Mutating a minibinder against a bacterial BrnT family toxin

The target is a BrnT family toxin, or possibly one domain of it: MLFEWDENKNRINKAKHKVDFVTAATVFDDPHSVSRVENVDYSEERWQTIGYAENTLLLLVVHTYRVDDEMVVRIISARKAVGQERKQYENGSF

The starting binder has 92 residues: MGRNRVLNREEKKEYLKKFYYTALEMREILRYIIENSDNKEEIEQLKEIIYRFASVFHALLITGLQKVVEELERLTKEFEELAERVLEKIAQ

Predicted starting complex, target first:
């Protein structure tokens, strides 16, 4: 599994949310992370994944997938999870 | 390893690719049905299957378990059966 992002978005996200995308990518190492796809009506798929980054910080990560030789996760934004998102993580489902 | 078998690297990669394209096809079929049917209940049922499929796809990515592949296959069949019935109604 590979990761990619727009570096300008990474800088903006770090300034705004105090989370960089290198840290956000570690959410995908959390075996208890949960994910859902946003509105299936839209042509562009977007996913929300809730999980612990580096075992310490619960994040909500917005991303897409594409397939090359491997699955590639394209990170769009990341921020600290809030109340309801913590409950969704604890319940194991959105 | 029966019920809890972990896929090897190549198997996992092949299944992730297969189900990624399955998900794209489901969304394409759903979009066609939304444009050509007024049956809100069937449309919501198809959407619900896609949402469940997405959650289980994430589980395959994270765990690599054979039982997760089996669940994705079951959801694929569930979607195809409902979609076929809806498409037959549209064609009438």
């Amino acid at each position: 599994m590979l990761f990619e992002w727009d570096e300008n978005k990474n800088r903006i996200n770090k300034a705004k949310h105090k989370v960089d995308f290198v840290t956000a990518a570690t959410v995908f190492d959390d075996p208890h992370s949960v994910s859902r796809v946003e509105n299936v009506d839209y042509s562009e798929e977007r996913w929300q994944t809730i999980g612990y980054a580096e075992n310490t910080l619960l994040l909500l990560v917005v991303h897409t997938y594409r397939v090359d030789d491997e699955m590639v996760v394209r990170i769009i934004s990341a921020r600290k999870a809030v109340g309801q998102e913590r409950k969704q993580y604890e319940n194991g489902s959105f | 390893m029966g019920r809890n078998r972990v896929l090897n690297r190549e198997e996992k990669k092949e299944y992730l690719k297969k189900f990624y394209y399955t998900a794209l096809e489901m969304r394409e079929i759903l979009r066609y049905i939304i444009e050509n049917s007024d049956n809100k209940e069937e449309i919501e049922q198809l959407k619900e299957i896609i949402y469940r499929f997405a959650s289980v796809f994430h589980a395959l990515l994270i765990t690599g378990l054979q039982k997760v592949v089996e669940e994705l296959e079951r959801l694929t069949k569930e979607f195809e059966e409902l979609a076929e019935r809806v498409l037959e109604k549209i064609a009438q």

The site combines the target's strand residues V37, W47, Y65, V67 and M71 with helical F28 and loops bearing M1, P31, V40 and several acidic side chains. The binder meets it with two helices.

All structures and binding outcomes here are computer predictions, not measurements. Each mutant is built on and compared with the reference, the best design so far. Mutations are always in the binder.

Problem 1. Y21, in the binder's first helix, has no stable target contact. Is Y21L predicted to damage the interface?

Solution. Yes, predicted binding suffers, so the starting design remains the reference. Leucine finds no partner either, and the contacts offer no clear explanation.

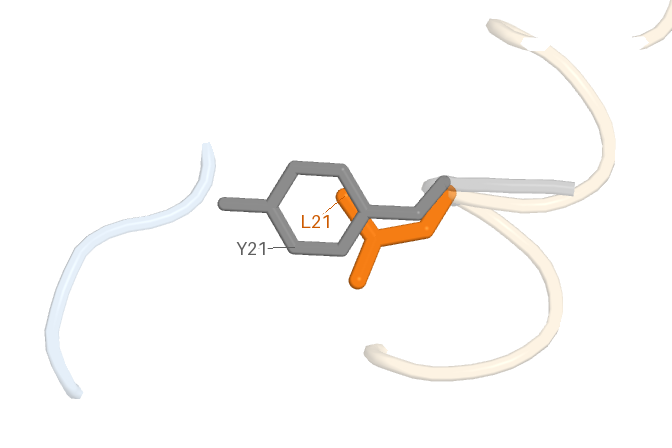
Y21L is shown with the old side chain gray and the new orange; target residues, blue in other close-ups, are too distant to appear. Here and below, any dashes link polar atoms that lie close in one sampled model; the discussion ignores those that don't recur across predictions.

Problem 2. Binder I34 grazes target D41, while F57, in the second helix, rests against target W47, Y65 and M71. How would you classify the predicted effect of I34Y with F57I?

Solution. Strongly affinity-reducing in the prediction. Neither new residue keeps a stable contact. Losing a ring that suits two aromatic neighbours is a plausible cause, though I34Y may contribute.

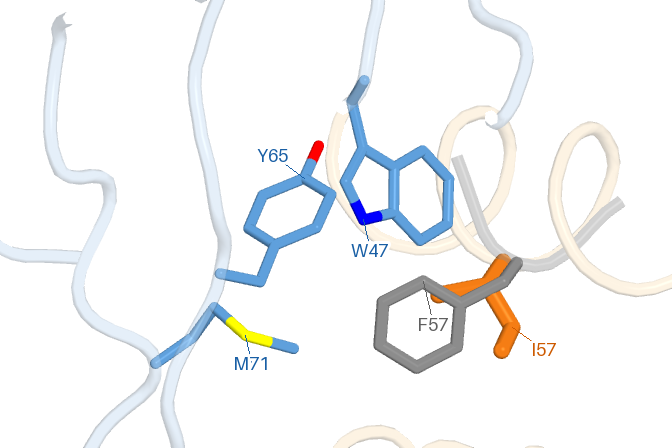
F57I is shown with target W47, Y65 and M71.

Problem 3. Binder L61, in the second helix, touches target M1 and Y65. Does L61W reduce predicted affinity?

Solution. Yes, predicted affinity falls sharply. Tryptophan keeps both partners and adds target M71 and V73, but binder K13 loses its salt bridge to target D69. The bulky ring may shift the binder's seating.

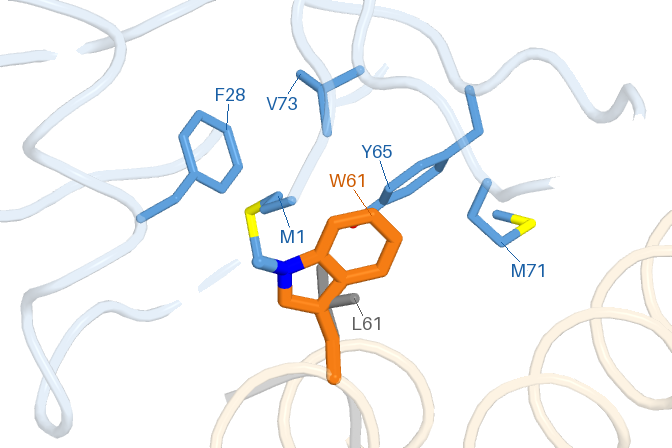
L61W is shown with target M1, F28, Y65, M71 and V73.

Problem 4. Binder Y51, in the second helix, covers target V37 and V40. How does Y51L change modelled binding?

Solution. It erodes modelled binding. Leucine reaches only V40, and binder R27 loses its hydrogen bond to the backbone of target Y42. Tyrosine probably spans the two valines better.

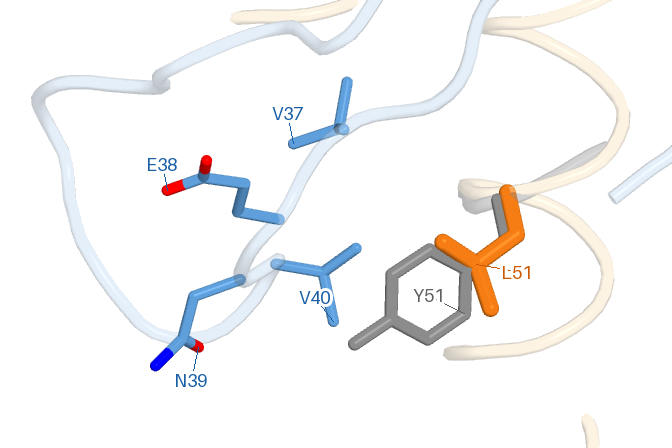
Y51L is shown with target V37 through V40.

Problem 5. Binder L24 brushes target E45, and Y51 lies across the target's V37 and V40. Is L24F with Y51W expected to harm the interface?

Solution. Yes, binding is expected to suffer greatly. F24 makes no lasting contact. W51 keeps V40 but trades packing against V37 for a backbone hydrogen bond. An aromatic ring alone may not suffice here, although L24F could share the blame.

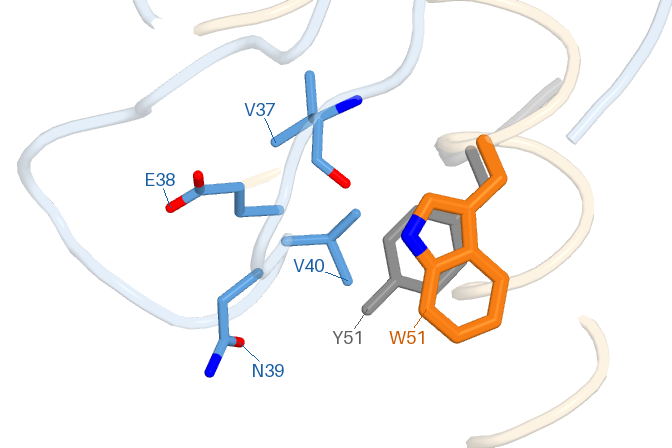
Y51W is shown with target V37 through V40.

Problem 6. Binder A54 nestles against target V37 and W47, one turn from where Y51 meets the valines. How would you classify Y51E with A54P?

Solution. Predicted to be strongly affinity-reducing. P54 keeps alanine's partners, but E51 only skims target V40, which also loses binder L30 and K47. Charge probably suits this nonpolar patch poorly, and proline may distort the helix.

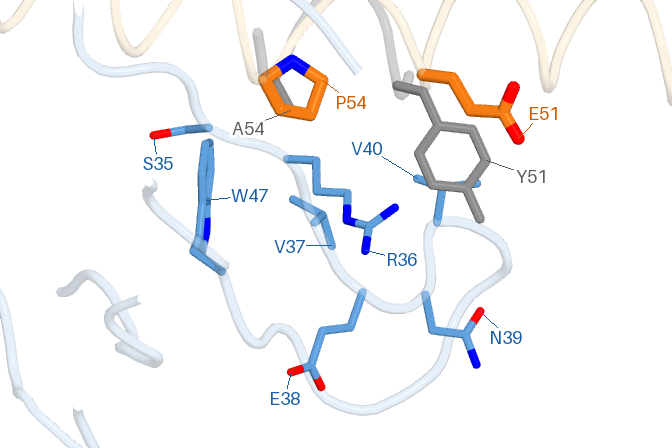
A54P and Y51E are shown with target S35 through V40 and W47.

Problem 7. Binder Y51 and F57 together contact target V37, V40, W47, Y65 and M71. Does Y51L with F57I lower computed affinity?

Solution. Yes, computed affinity drops steeply, and the binder cannot be placed reliably. Since Y51L alone costs less, F57I probably adds damage of its own.

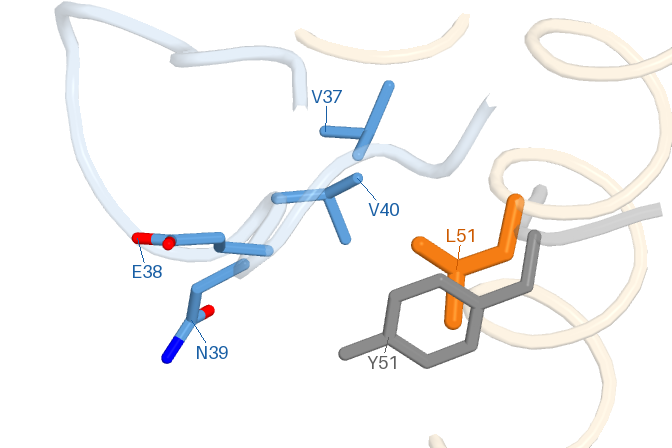
Y51L, one of this pair, is shown with target V37 through V40.

Problem 8. In the first helix, K13 forms a salt bridge with target D69, and L24 lightly touches target E45. What does K13R with L24F do to predicted binding?

Solution. It weakens predicted binding. R13 only grazes target D69 and E70, and F24 finds no partner. Keeping the charge does not preserve the bridge, which may explain part of the loss.

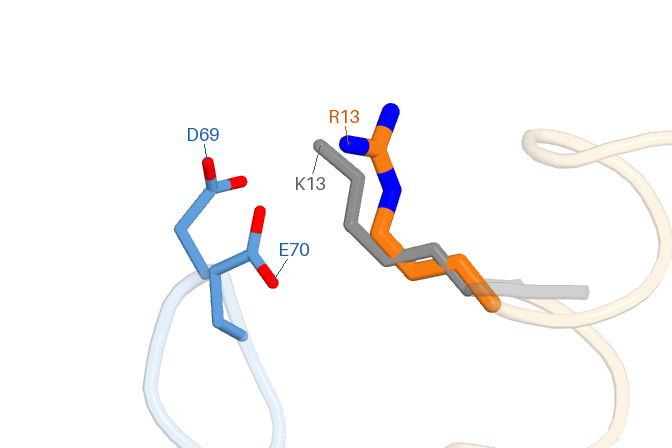
K13R is shown with target D69 and E70.

Problem 9. Binder K17 leans on target V67, and A54 on target V37 and W47. Would K17L with A54L damage the modelled interface?

Solution. Yes, modelled binding suffers badly. Both leucines keep the old partners, but binder Y51 loses target V37, and binder R27 stops packing against target V40, bonding to its backbone instead. Extra bulk at 54 may displace its neighbours, though K17L is not tested separately.

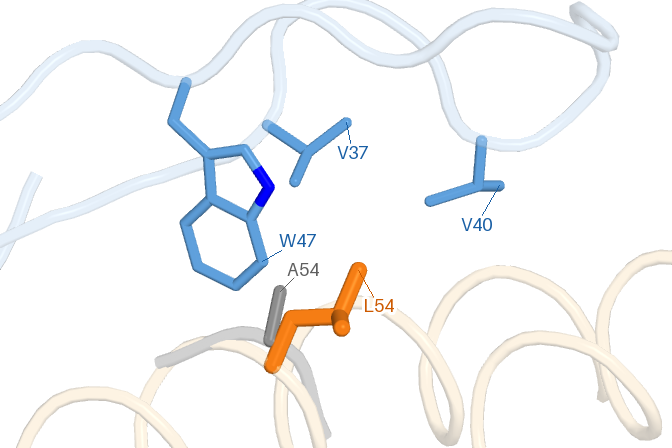
A54L is shown with target V37, V40 and W47.

Problem 10. Binder I62, in the second helix, sits against target F28 and P31. Is I62W predicted to be affinity-enhancing, affinity-reducing or neutral?

Solution. Strongly affinity-reducing, as computed. No dependable arrangement of the complex emerges, so the new contacts are unknown. Tryptophan is probably too large for this spot.

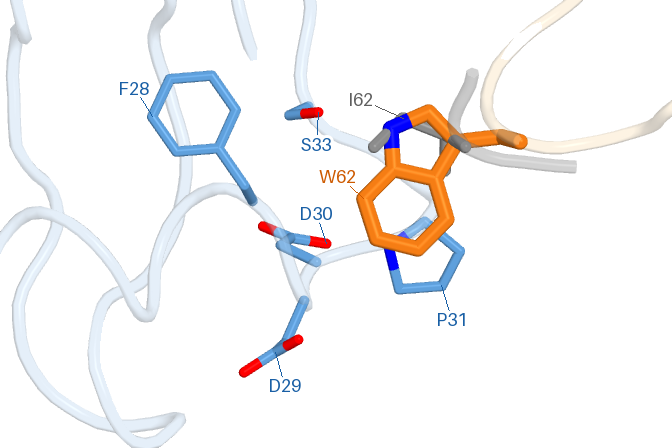
I62W is shown with target F28 through P31 and S33.

Problem 11. Binder R27, in the first helix, lies along target V40 and E45 and hydrogen-bonds to the backbone of target Y42. Does R27N reduce expected affinity?

Solution. Yes, expected affinity decreases greatly. Asparagine touches only E45, forming a hydrogen bond, and binder K47 loses its salt bridge to target D41. Arginine's reach and charge seem to suit this acidic loop.

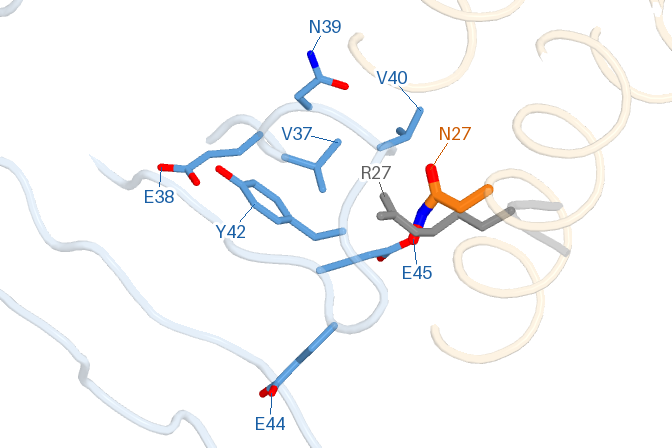
R27N is shown with target residues including V40, Y42 and E45.

Problem 12. Binder L16 touches target M71, and A54 faces target V37 and W47. How does L16M with A54D alter computed binding?

Solution. It severely erodes computed binding. Both positions retain their partners, yet binder R27 loses target V40 and Y42, and binder Y51 loses target V37. Burying aspartate against nonpolar residues is the likelier culprit, but the pairing leaves this unproven.

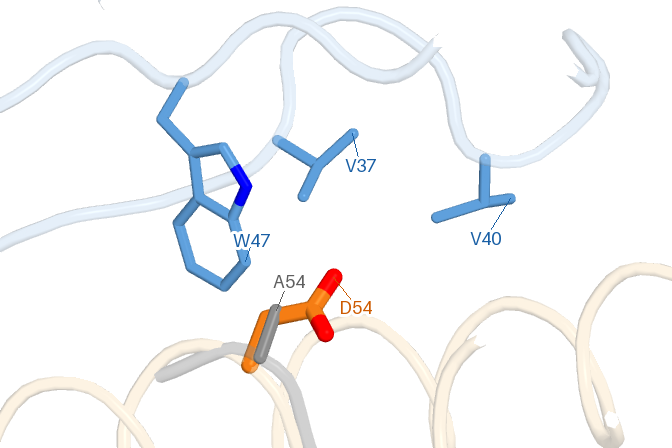
A54D is shown with target V37, V40 and W47.

Problem 13. Binder A23, in the first helix, has no stable partner, while L61 contacts target M1 and Y65. Is A23Y with L61V predicted to damage the interface?

Solution. No, predicted binding benefits, and this mutant becomes the reference. Y23 reaches target V37 and W47, while V61 keeps only M1. New hydrogen bonds join binder Y20 to target E45 and binder K17 to the backbone of target D69. Tyrosine may cover exposed nonpolar surface and valine may ease crowding; this mutant cannot separate the two.

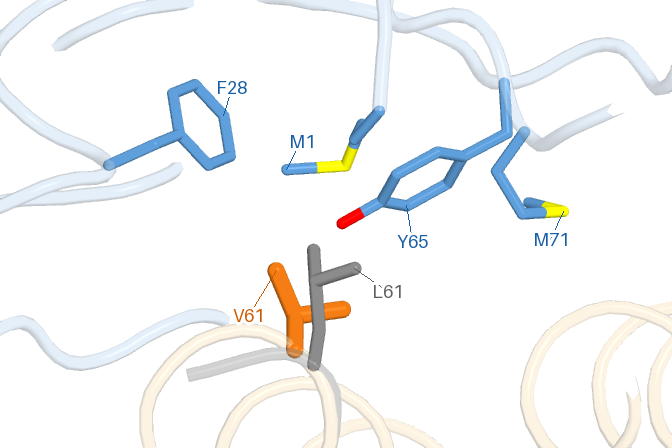
L61V is shown with target M1, F28, Y65 and M71.

Problem 14. Binder Y23 now meets target V37 and W47, and V61 meets target M1. How would you classify Y23T with V61F?

Solution. Modelled as strongly affinity-reducing. T23 loses both contacts. F61 touches target M1, F28 and Y65, while binder L16 leaves target M71. The missing tyrosine and, as with L61W, excess bulk at 61 may both matter.

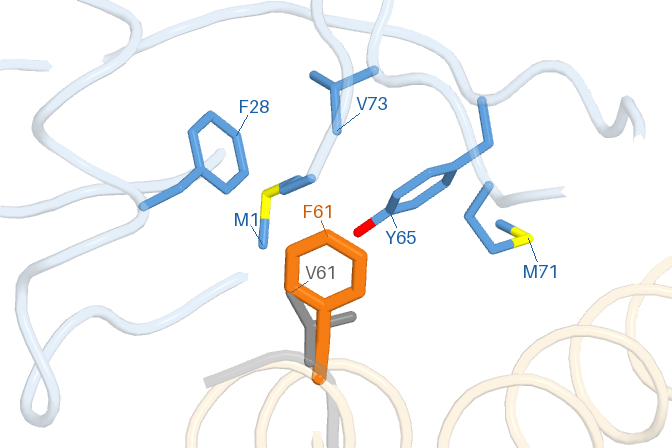
V61F is shown with target M1, F28, Y65, M71 and V73.

Problem 15. Binder K18 makes no lasting contact, whereas Y23 covers target V37 and W47. Does K18R with Y23A reduce predicted affinity?

Solution. Yes, predicted affinity decreases. Neither new residue engages the target, and the recently gained hydrogen bonds from binder K17 and Y20 disappear. With V61 still present, this suggests that Y23 contributes, although an effect of K18R cannot be excluded.

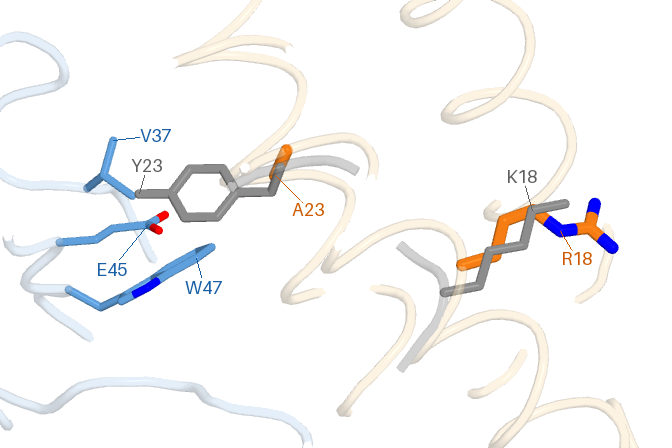
Y23A and K18R are shown with target V37, E45 and W47.

Problem 16. In the current reference, binder I62 touches only target P31. How does I62V change modelled binding?

Solution. It boosts modelled binding, and the mutant becomes the reference. Valine contacts both target F28 and P31. Being one carbon smaller may let it settle more snugly, consistent with tryptophan's poor showing here.

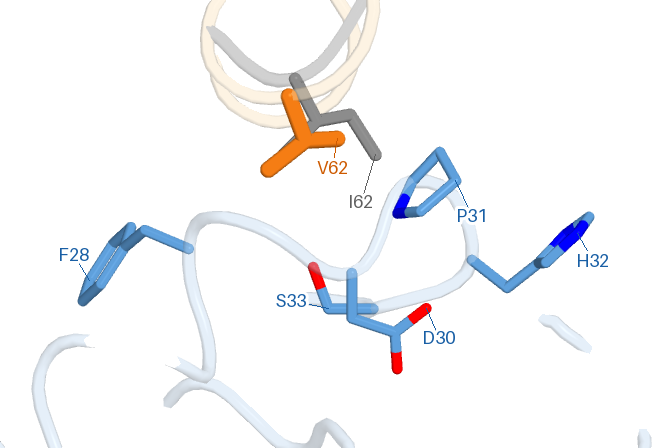
I62V is shown with target F28 and D30 through S33.

Problem 17. Binder A59, in the second helix, has no consistent target contact. Is A59K expected to harm the interface?

Solution. No, binding is expected to hold about level, and the reference keeps alanine. Lysine also lacks a partner, probably because it faces solvent.

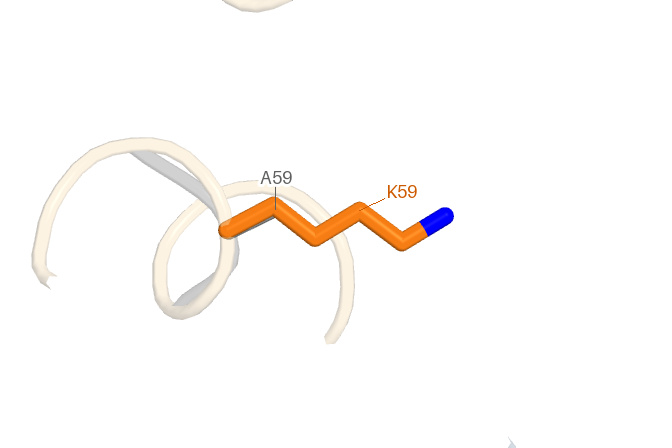
A59K is shown with no target residue near enough to draw.

The best design carries A23Y, L61V and I62V, and is predicted to bind far better than the start: MGRNRVLNREEKKEYLKKFYYTYLEMREILRYIIENSDNKEEIEQLKEIIYRFASVFHALVVTGLQKVVEELERLTKEFEELAERVLEKIAQ

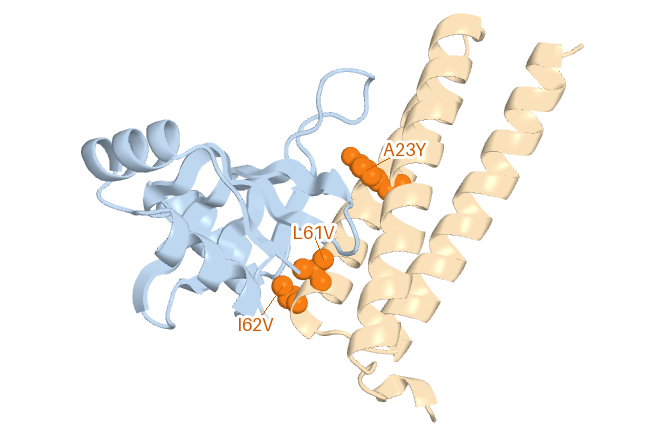
The final complex shows the target pale blue, the binder pale orange and the side chains from A23Y, L61V and I62V as orange spheres.

The predictions favor a binder that covers target V37, V40, W47 and Y65 with well-fitted aromatic rings: tyrosine at 51 and, judging from paired mutations, tyrosine at 23 and phenylalanine at 57. They favor small nonpolar residues alongside these, with valine at 62 and probably alanine at 54 and valine at 61. Toward the target's acidic loops, they support keeping binder R27 and, less certainly, K13. Binder Y21, which touches target V67 in the final design, is also preferred to leucine.

The predictions discourage large rings at binder positions 61 and 62 and shortening R27, and every mutant with proline, leucine or aspartate at 54 fares badly. On this surface, a side chain's fit appears to matter more than how many target residues it reaches.